Scientist: The target is the dTTP/UTP pyrophosphatase from Thermococci.

Target sequence: MLVLASASPRRREILSRFIREFQIIPSSASEECSIADPREHALELARRKAREVYERLGKKATVIGADTVVSIGGKILGKPGNEEEAFRMLKTLSGRMHLVTTGYCIIHRGEEHCGAVVTEVKFRELDEDLIWAYIRTGEPMDKAGAYGIQGKGGLFVEWIRGDYYNVVGFPIEIIWKLKELGFDVLSR

Starting minibinder: NEEEAERALKAASERKQAKEDAVYEALAGGDPEVLSRAIDELNEAQREYRESRMRLHEARQEARRRQQ

Predicted complex (target, then binder):
């Protein structure tokens, strides 16, 4: 049994392109984390999420945990708590390069296979009216850094350097790890 | 035999769905032994489903060869 320990529809969608059979069992692990380094922060939370679900399933499943952080100037931007916070985050990102980091952990047959993927993202200069129009869609409110590249937030992106799927929240490296572990990818 | 393989796949798919539902029910119920058995049964149903898909693929390829 393969399990995605995430409620993210975007992670589910990407995984489903390559893996025909898996279950969605969201983690209930605490997301409180004081680690300042984005890579180590994402890795720690990814491990927690995978371990919590793995243990809850009696250690009888292969479990994928993931955590995505957005950072700029060495500071992590979380999910906005309200629309004013979303506005401040988008203003901070406007016209600048930032990093999207996803940590992942795959627990397979009792072994942890973990890693982190970093992608550079550059925003166009954003007018305040455009930022508010985006916020009114509701799209920012459940996303790190208050935007999603796959949706309407893709309008803001001037360029990326790295893995697009990582910016969405599910780096393609995870699929390669599953293949190495013996999972059939690209099967119809 | 393509029709037989399609019926077998449908039956395996229905069993797999039922076993998926049983895992979620066992999670809600909180009995570790019930959960452990539900996971084992889902693993078996997933294996049978994959085998049924392979058999259907083979039946379709054979049917194409006979029509050429």
């Amino acid at each position: 049994m393969l399990v995605l320990a995430s409620a993210s529809p975007r992670r589910r969608e990407i995984l489903s392109r390559f893996i025909r059979e898996f279950q969605i069992i969201p983690s209930s692990a605490s997301e409180e984390c004081s680690i300042a380094d984005p890579r180590e922060h994402a890795l720690e939370l990814a491990r927690r999420k995978a371990r919590e679900v793995y243990e809850r399933l009696g250690k009888k499943a292969t479990v994928i945990g993931a955590d995505t952080v957005v950072s700029i100037g060495g500071k992590i931007l979380g999910k906005p708590g309200n629309e004013e916070e979303a506005f401040r985050m988008l203003k901070t990102l406007s016209g600048r390069m930032h990093l999207v980091t996803t940590g992942y952990c795959i627990i397979h047959r009792g072994e942890e296979h973990c890693g982190a993927v970093v992608t550079e993202v550059k925003f166009r200069e954003l007018d305040e009216d455009l930022i508010w129009a985006y916020i009114r869609t509701g799209e920012p409110m459940d996303k790190a850094g208050a935007y999603g590249i796959q949706g309407k937030g893709g309008l803001f992106v001037e360029w990326i350097r790295g893995d697009y799927y990582n910016v969405v929240g599910f780096p393609i490296e995870i699929i390669w790890k599953l293949k190495e572990l013996g999972f059939d990818v690209l099967s119809r | 035999n393509e029709e037989e393989a399609e019926r077998a796949l449908k039956a395996a798919s229905e069993r797999k769905q039922a076993k998926e539902d049983a895992v979620y029910e066992a999670l809600a119920g909180g009995d570790p032994e019930v959960l452990s058995r539900a996971i084992d049964e889902l693993n078996e149903a997933q294996r049978e489903y994959r085998e049924s898909r392979m058999r259907l693929h083979e039946a379709r390829q054979e049917a194409r060869r006979r029509q050429q």

Colleague: Every structure and binding effect here is predicted, and none is measured.

Scientist: The first step is D40Q/L42T. The binder's D40 forms a salt bridge with target K60, and its L42 rests against target M1 and Q23. What's your best estimate: does this strengthen, weaken or preserve binding?

Colleague: Preserves it, by this estimate, so the starting design remains the current lead. Binder Q40 and S36 no longer bond to target K60, and binder T42 reaches only target M1, while binder R50 gains packing against target E21. Those polar links to the lysine seem dispensable in this setting.

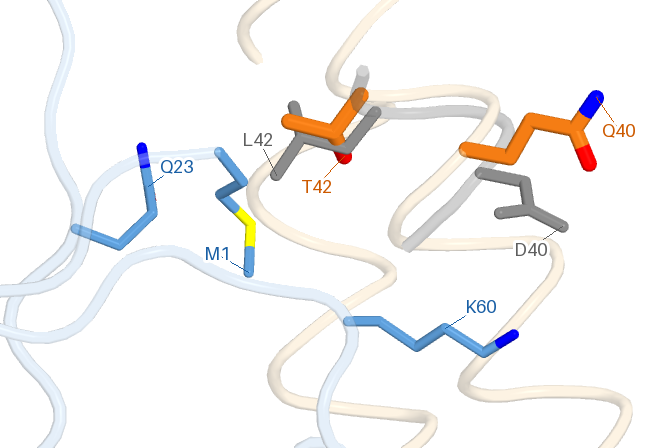
D40Q/L42T, with old side chains in gray, new ones in orange, and target M1, Q23 and K60 in blue. These views use one predicted model apiece and draw its polar contacts as dashes; the discussion ignores those that don't recur across predictions.

Scientist: In helix 2, binder R53 lies against target R20, despite their like charges, and hydrogen-bonds to the backbone of target R188. Is binding enhanced by R53Y?

Colleague: No, it's predicted to be diminished. The variant can't be placed reliably on the target, so its contacts are unknown. A rigid ring may be a poor substitute for arginine's long, flexible reach to that backbone.

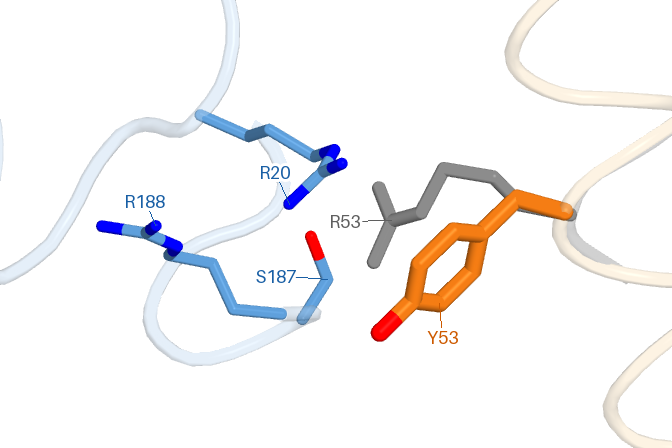
R53Y with target R20, S187 and R188.

Scientist: Binder V23, in helix 1, has no lasting contact with the target. Does V23F outperform the current lead?

Colleague: Yes, it outperforms in the prediction and becomes the current lead. The new ring lies against target M1, Q23, I25 and L57, although binder E20 stops packing against target Q23 and binder L27 leaves target L57. Phenylalanine probably covers a largely hydrophobic patch that valine is too short to reach.

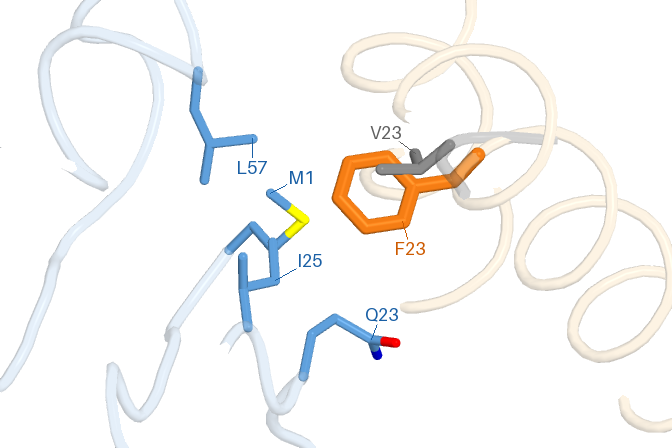
V23F with target M1, Q23, I25 and L57.

Scientist: Binder R50 has a salt bridge to target E21, and binder R53 meets target R20 and R188. Would R50Q/R53M hurt how the binder sticks?

Colleague: Yes, it's predicted to hurt badly, and no dependable bound arrangement emerges. Removing both positive charges near the target's glutamate is a plausible cause, but I can't divide the loss between the edits.

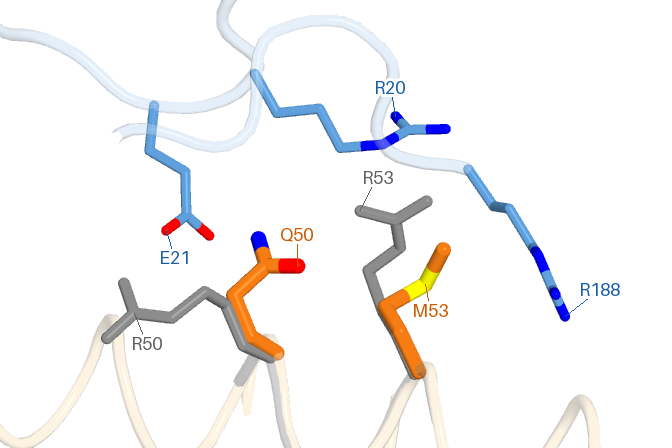
R50Q/R53M, overlaid on the earlier design's pose, with target R20, E21 and R188.

Scientist: In helix 2, the binder's S36 hydrogen-bonds to target K60, and its D40 pairs with the same lysine. Would you estimate that S36T/D40L strengthens, weakens or preserves binding?

Colleague: Weakens it greatly, by this estimate, leaving the binder's placement uncertain. The lost salt bridge is unlikely to be the whole reason, since D40Q/L42T gives it up without harm. A greasy leucine beside the lysine's charge, or threonine's extra methyl group, may be the trouble.

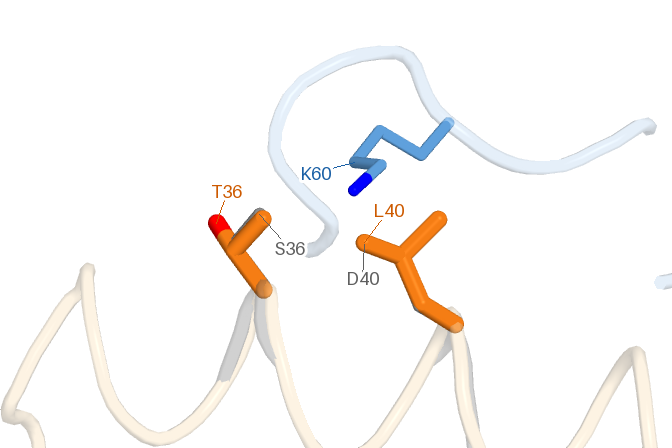
S36T/D40L, overlaid on the earlier design's pose, with target K60.

Scientist: Binder F23 covers target M1, Q23, I25 and L57, while binder R53 still touches target R20 and R188. Is binding enhanced by F23V/R53M?

Colleague: No, predicted binding is sharply diminished, with no trustworthy pose to inspect. Returning to valine undoes an earlier gain, and methionine can't donate arginine's hydrogen bond, so both edits may contribute.

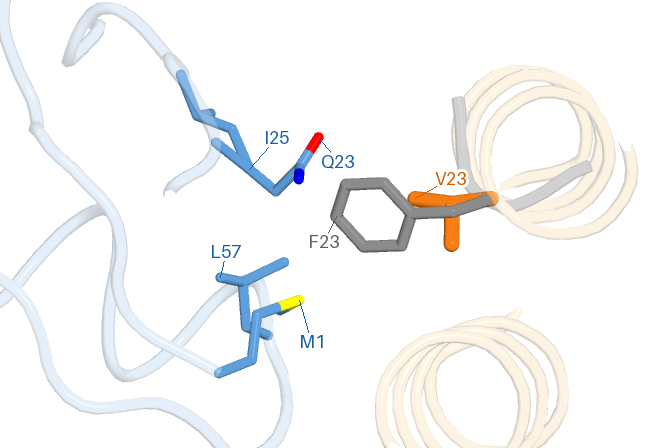
F23V, overlaid on the earlier design's pose, with target M1, Q23, I25 and L57.

Scientist: The binder's R7, in helix 1, and V34, in helix 2, make no consistent contact with the target. Does R7E/V34E outperform the current lead?

Colleague: No, they're predicted to perform alike, so the edits aren't kept. Neither glutamate engages the target, which probably explains why the added negative charge matters so little.

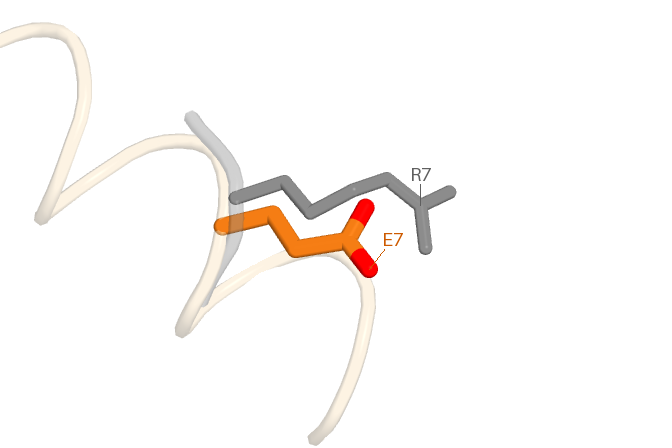
R7E, with no target residue near enough to draw.

Scientist: In helix 2, binder N43 touches target M1 and hydrogen-bonds to its backbone, while binder M54 has no regular partner. Would N43S/M54E hurt binding?

Colleague: No, it's actually expected to help, and it joins V23F in the current lead. Binder S43 only grazes target M1, and binder E54 has no stable contact at this stage. Elsewhere, binder K16 settles against target E21, and binder E20 gains packing and a hydrogen bond with target Q23. The smaller serine might let helix 1 sit better, but neither edit is tested alone.

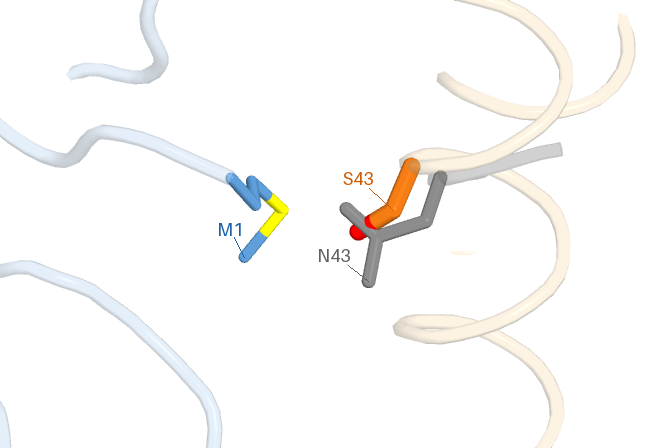
N43S with target M1.

Scientist: Binder S36 still hydrogen-bonds to target K60. What's your estimate for S36W: stronger, weaker or preserved binding?

Colleague: Much weaker, by this estimate, and the binder has no convincing position on the target. Tryptophan may simply be too bulky there. A need for a small side chain would also fit S36T/D40L.

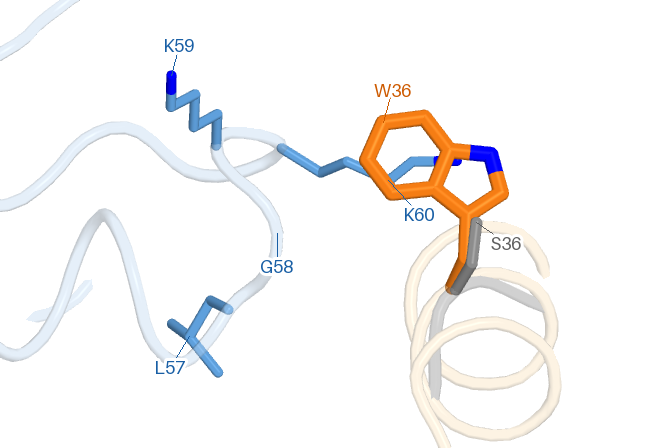
S36W, overlaid on the earlier design's pose, with target L57, G58, K59 and K60.

Scientist: Binder E20, in helix 1, leans on target Q23 and hydrogen-bonds to it. Is binding enhanced by E20Y?

Colleague: No, it's greatly diminished in the prediction, and the pose is too uncertain to read. Glutamate is a good acceptor for glutamine's amide, whereas a large ring may lose that bond and crowd its neighbours.

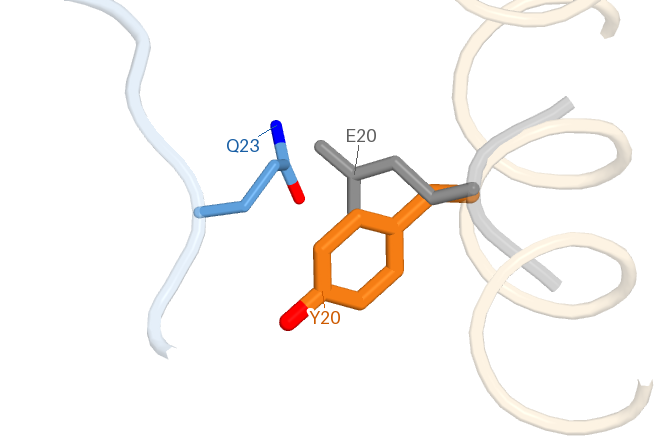
E20Y with target Q23.

Scientist: Binder A8, in helix 1, has no steady partner on the target, and binder H57, in helix 2, rests against target R188. Does A8G/H57W outperform the current lead?

Colleague: Yes, it outperforms as modelled, and both edits are carried forward. Binder W57 keeps the contact with target R188, while binder G8 gains none. Tryptophan offers arginine a broader aromatic face, which makes it the likelier cause, though the pair doesn't prove that.

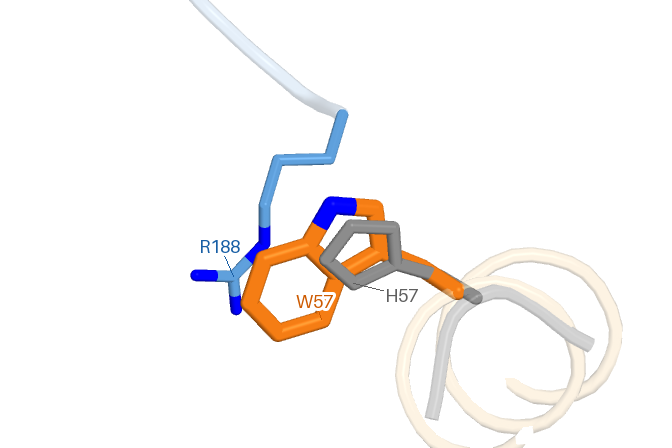
H57W with target R188.

Scientist: Binder R53 remains beside target R20 and bonded to the backbone of target R188. Would R53Q hurt how the binder sticks?

Colleague: Yes, it's predicted to hurt. Glutamine only brushes target R20 and loses the backbone bond. Arginine's reach and hydrogen bonding apparently outweigh the charge repulsion, consistent with the tyrosine and methionine variants.

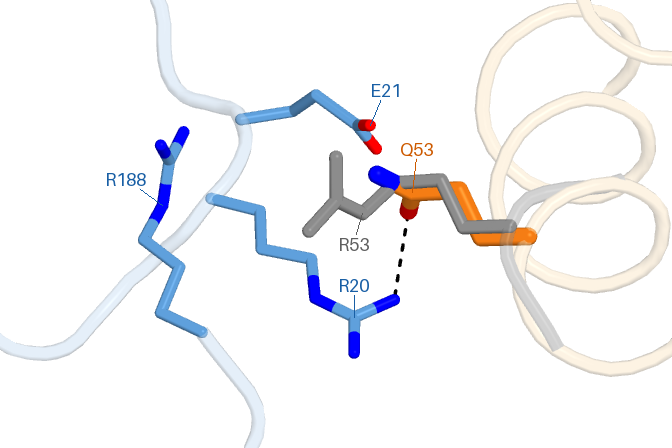
R53Q with target R20, E21 and R188.

Scientist: Binder N1 sits in the loop at the chain's start, without a persistent target contact. Do you estimate that N1G strengthens, weakens or preserves binding?

Colleague: Preserves it, by this estimate, and the current lead stays. Glycine finds no partner either. Binder Y24 loses its hydrogen bond to the backbone of target I24, which suggests that bond isn't essential.

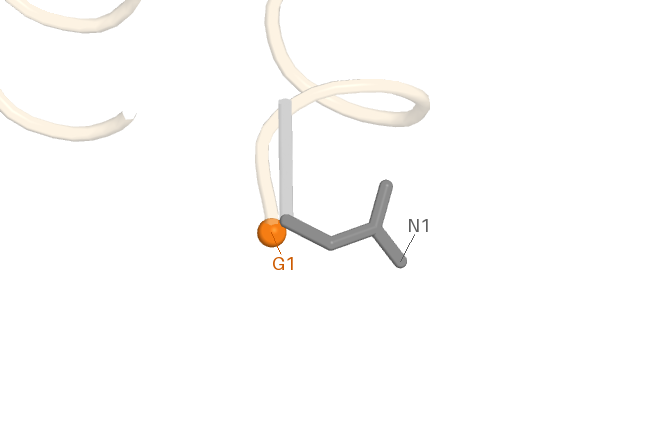
N1G, with no target residue close enough to show.

Scientist: Binder E33, in helix 2, also lacks a lasting target contact. Is binding enhanced by E33K?

Colleague: No, predicted binding is essentially unaltered, so the edit is dropped. Lysine doesn't engage the target either, and the charge at this position seems unimportant.

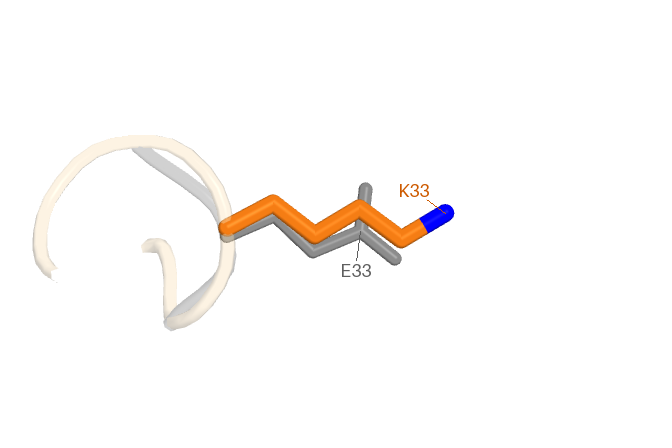
E33K, with no target residue within drawing range.

Scientist: In helix 2, binder L42 touches target M1 and Q23, and binder Q46 lies against target E21. Does L42H/Q46T outperform the current lead?

Colleague: No, they perform alike in the prediction, and the current lead stands. Binder H42 keeps only target M1, binder T46 still meets target E21, and binder S43 gains a hydrogen bond to the backbone of target M1. Meanwhile, the binder's F23, Y24 and L27 lose contacts with the target's Q23, I24 and I25, respectively. Gains and losses may offset each other.

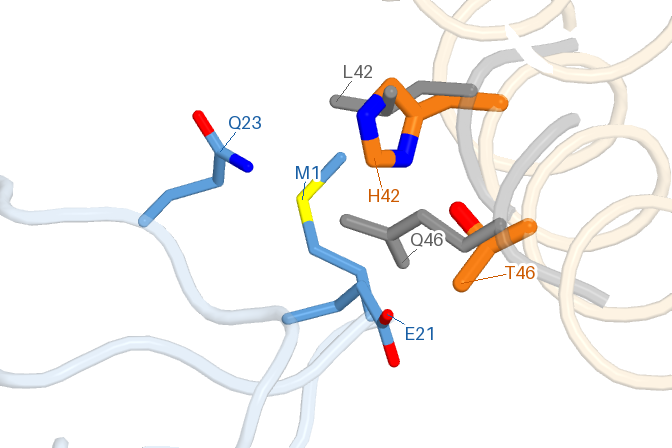
L42H/Q46T with target M1, E21 and Q23.

Scientist: On the same helix, binder E44 has no regular target contact, and binder Y49 rests on target E21. Would E44D/Y49L hurt binding?

Colleague: No, it's predicted to help, actually, and this becomes the current lead. Binder D44 stays unengaged, and binder L49 still touches target E21. Binder R53 trades its backbone bond with target R188 for a salt bridge to target E21, which binder K16 no longer touches. The smaller leucine may give the arginine room, though its effect isn't isolated.

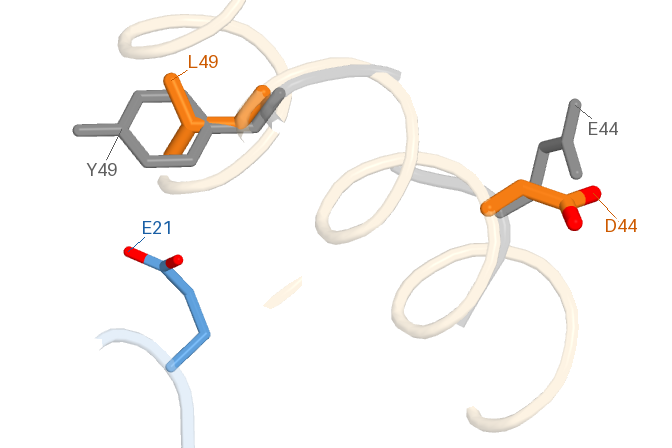
E44D/Y49L with target E21.

Scientist: Binder E20 touches and hydrogen-bonds to target Q23, and binder L49 sits against target E21. Your best estimate: does E20T/L49Y strengthen, weaken or preserve binding?

Colleague: Weakens it, by this estimate. Binder T20 hardly reaches target Q23. Binder Y49 still meets target E21, but binder R53 gives up its salt bridge and returns to the backbone of target R188. That supports the idea that tyrosine obstructs the bridge, although either edit could account for the loss.

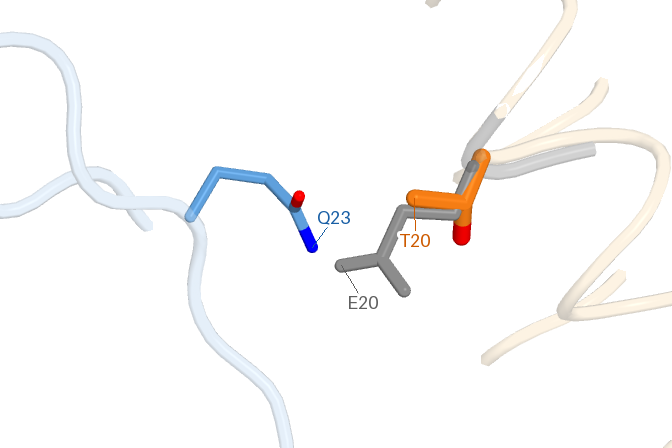
E20T with target Q23.

Scientist: Which design comes out best overall?

Colleague: The one carrying A8G/V23F/N43S/E44D/Y49L/M54E/H57W. It's predicted to bind far better than the start, and its interface is modelled with confidence.

Final sequence: NEEEAERGLKAASERKQAKEDAFYEALAGGDPEVLSRAIDELSDAQRELRESRERLWEARQEARRRQQ

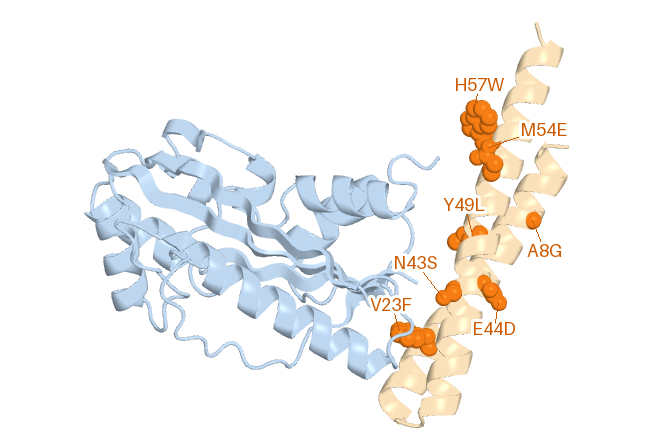
The whole final complex, with the target in pale blue, the binder in pale orange, and side chains that differ from the start as orange spheres.

Scientist: So what does this target want from a binder?

Colleague: The predictions favor hydrophobic cover over target M1, I25 and L57. Phenylalanine at binder position 23 is the one gain traced to a single edit, and the binder's L27, L35, I39 and L42 complete that cover. Beside it, the binder's E20 and Y24 supply hydrogen bonds to target Q23. Target K60 is met by a small serine at binder position 36 and an aspartate at 40, where glutamine also appears tolerable.

Further along helix 2, they favor arginine at binder position 53, bridging to target E21, with binder Q46 and L49 packed against the same glutamate. Target R188 takes an aromatic partner in binder W57 and, in the final model, a salt bridge from binder E54. The choices at binder positions 49, 54 and 57 each come from paired edits, so they're less certain.

The predictions argue against replacing binder R53 just because it sits near another arginine, putting large rings at binder positions 20 or 36, shrinking binder F23 to valine, or combining S36T with D40L. Charge changes away from the interface, at binder positions 7, 33 and 34, offer no predicted gain.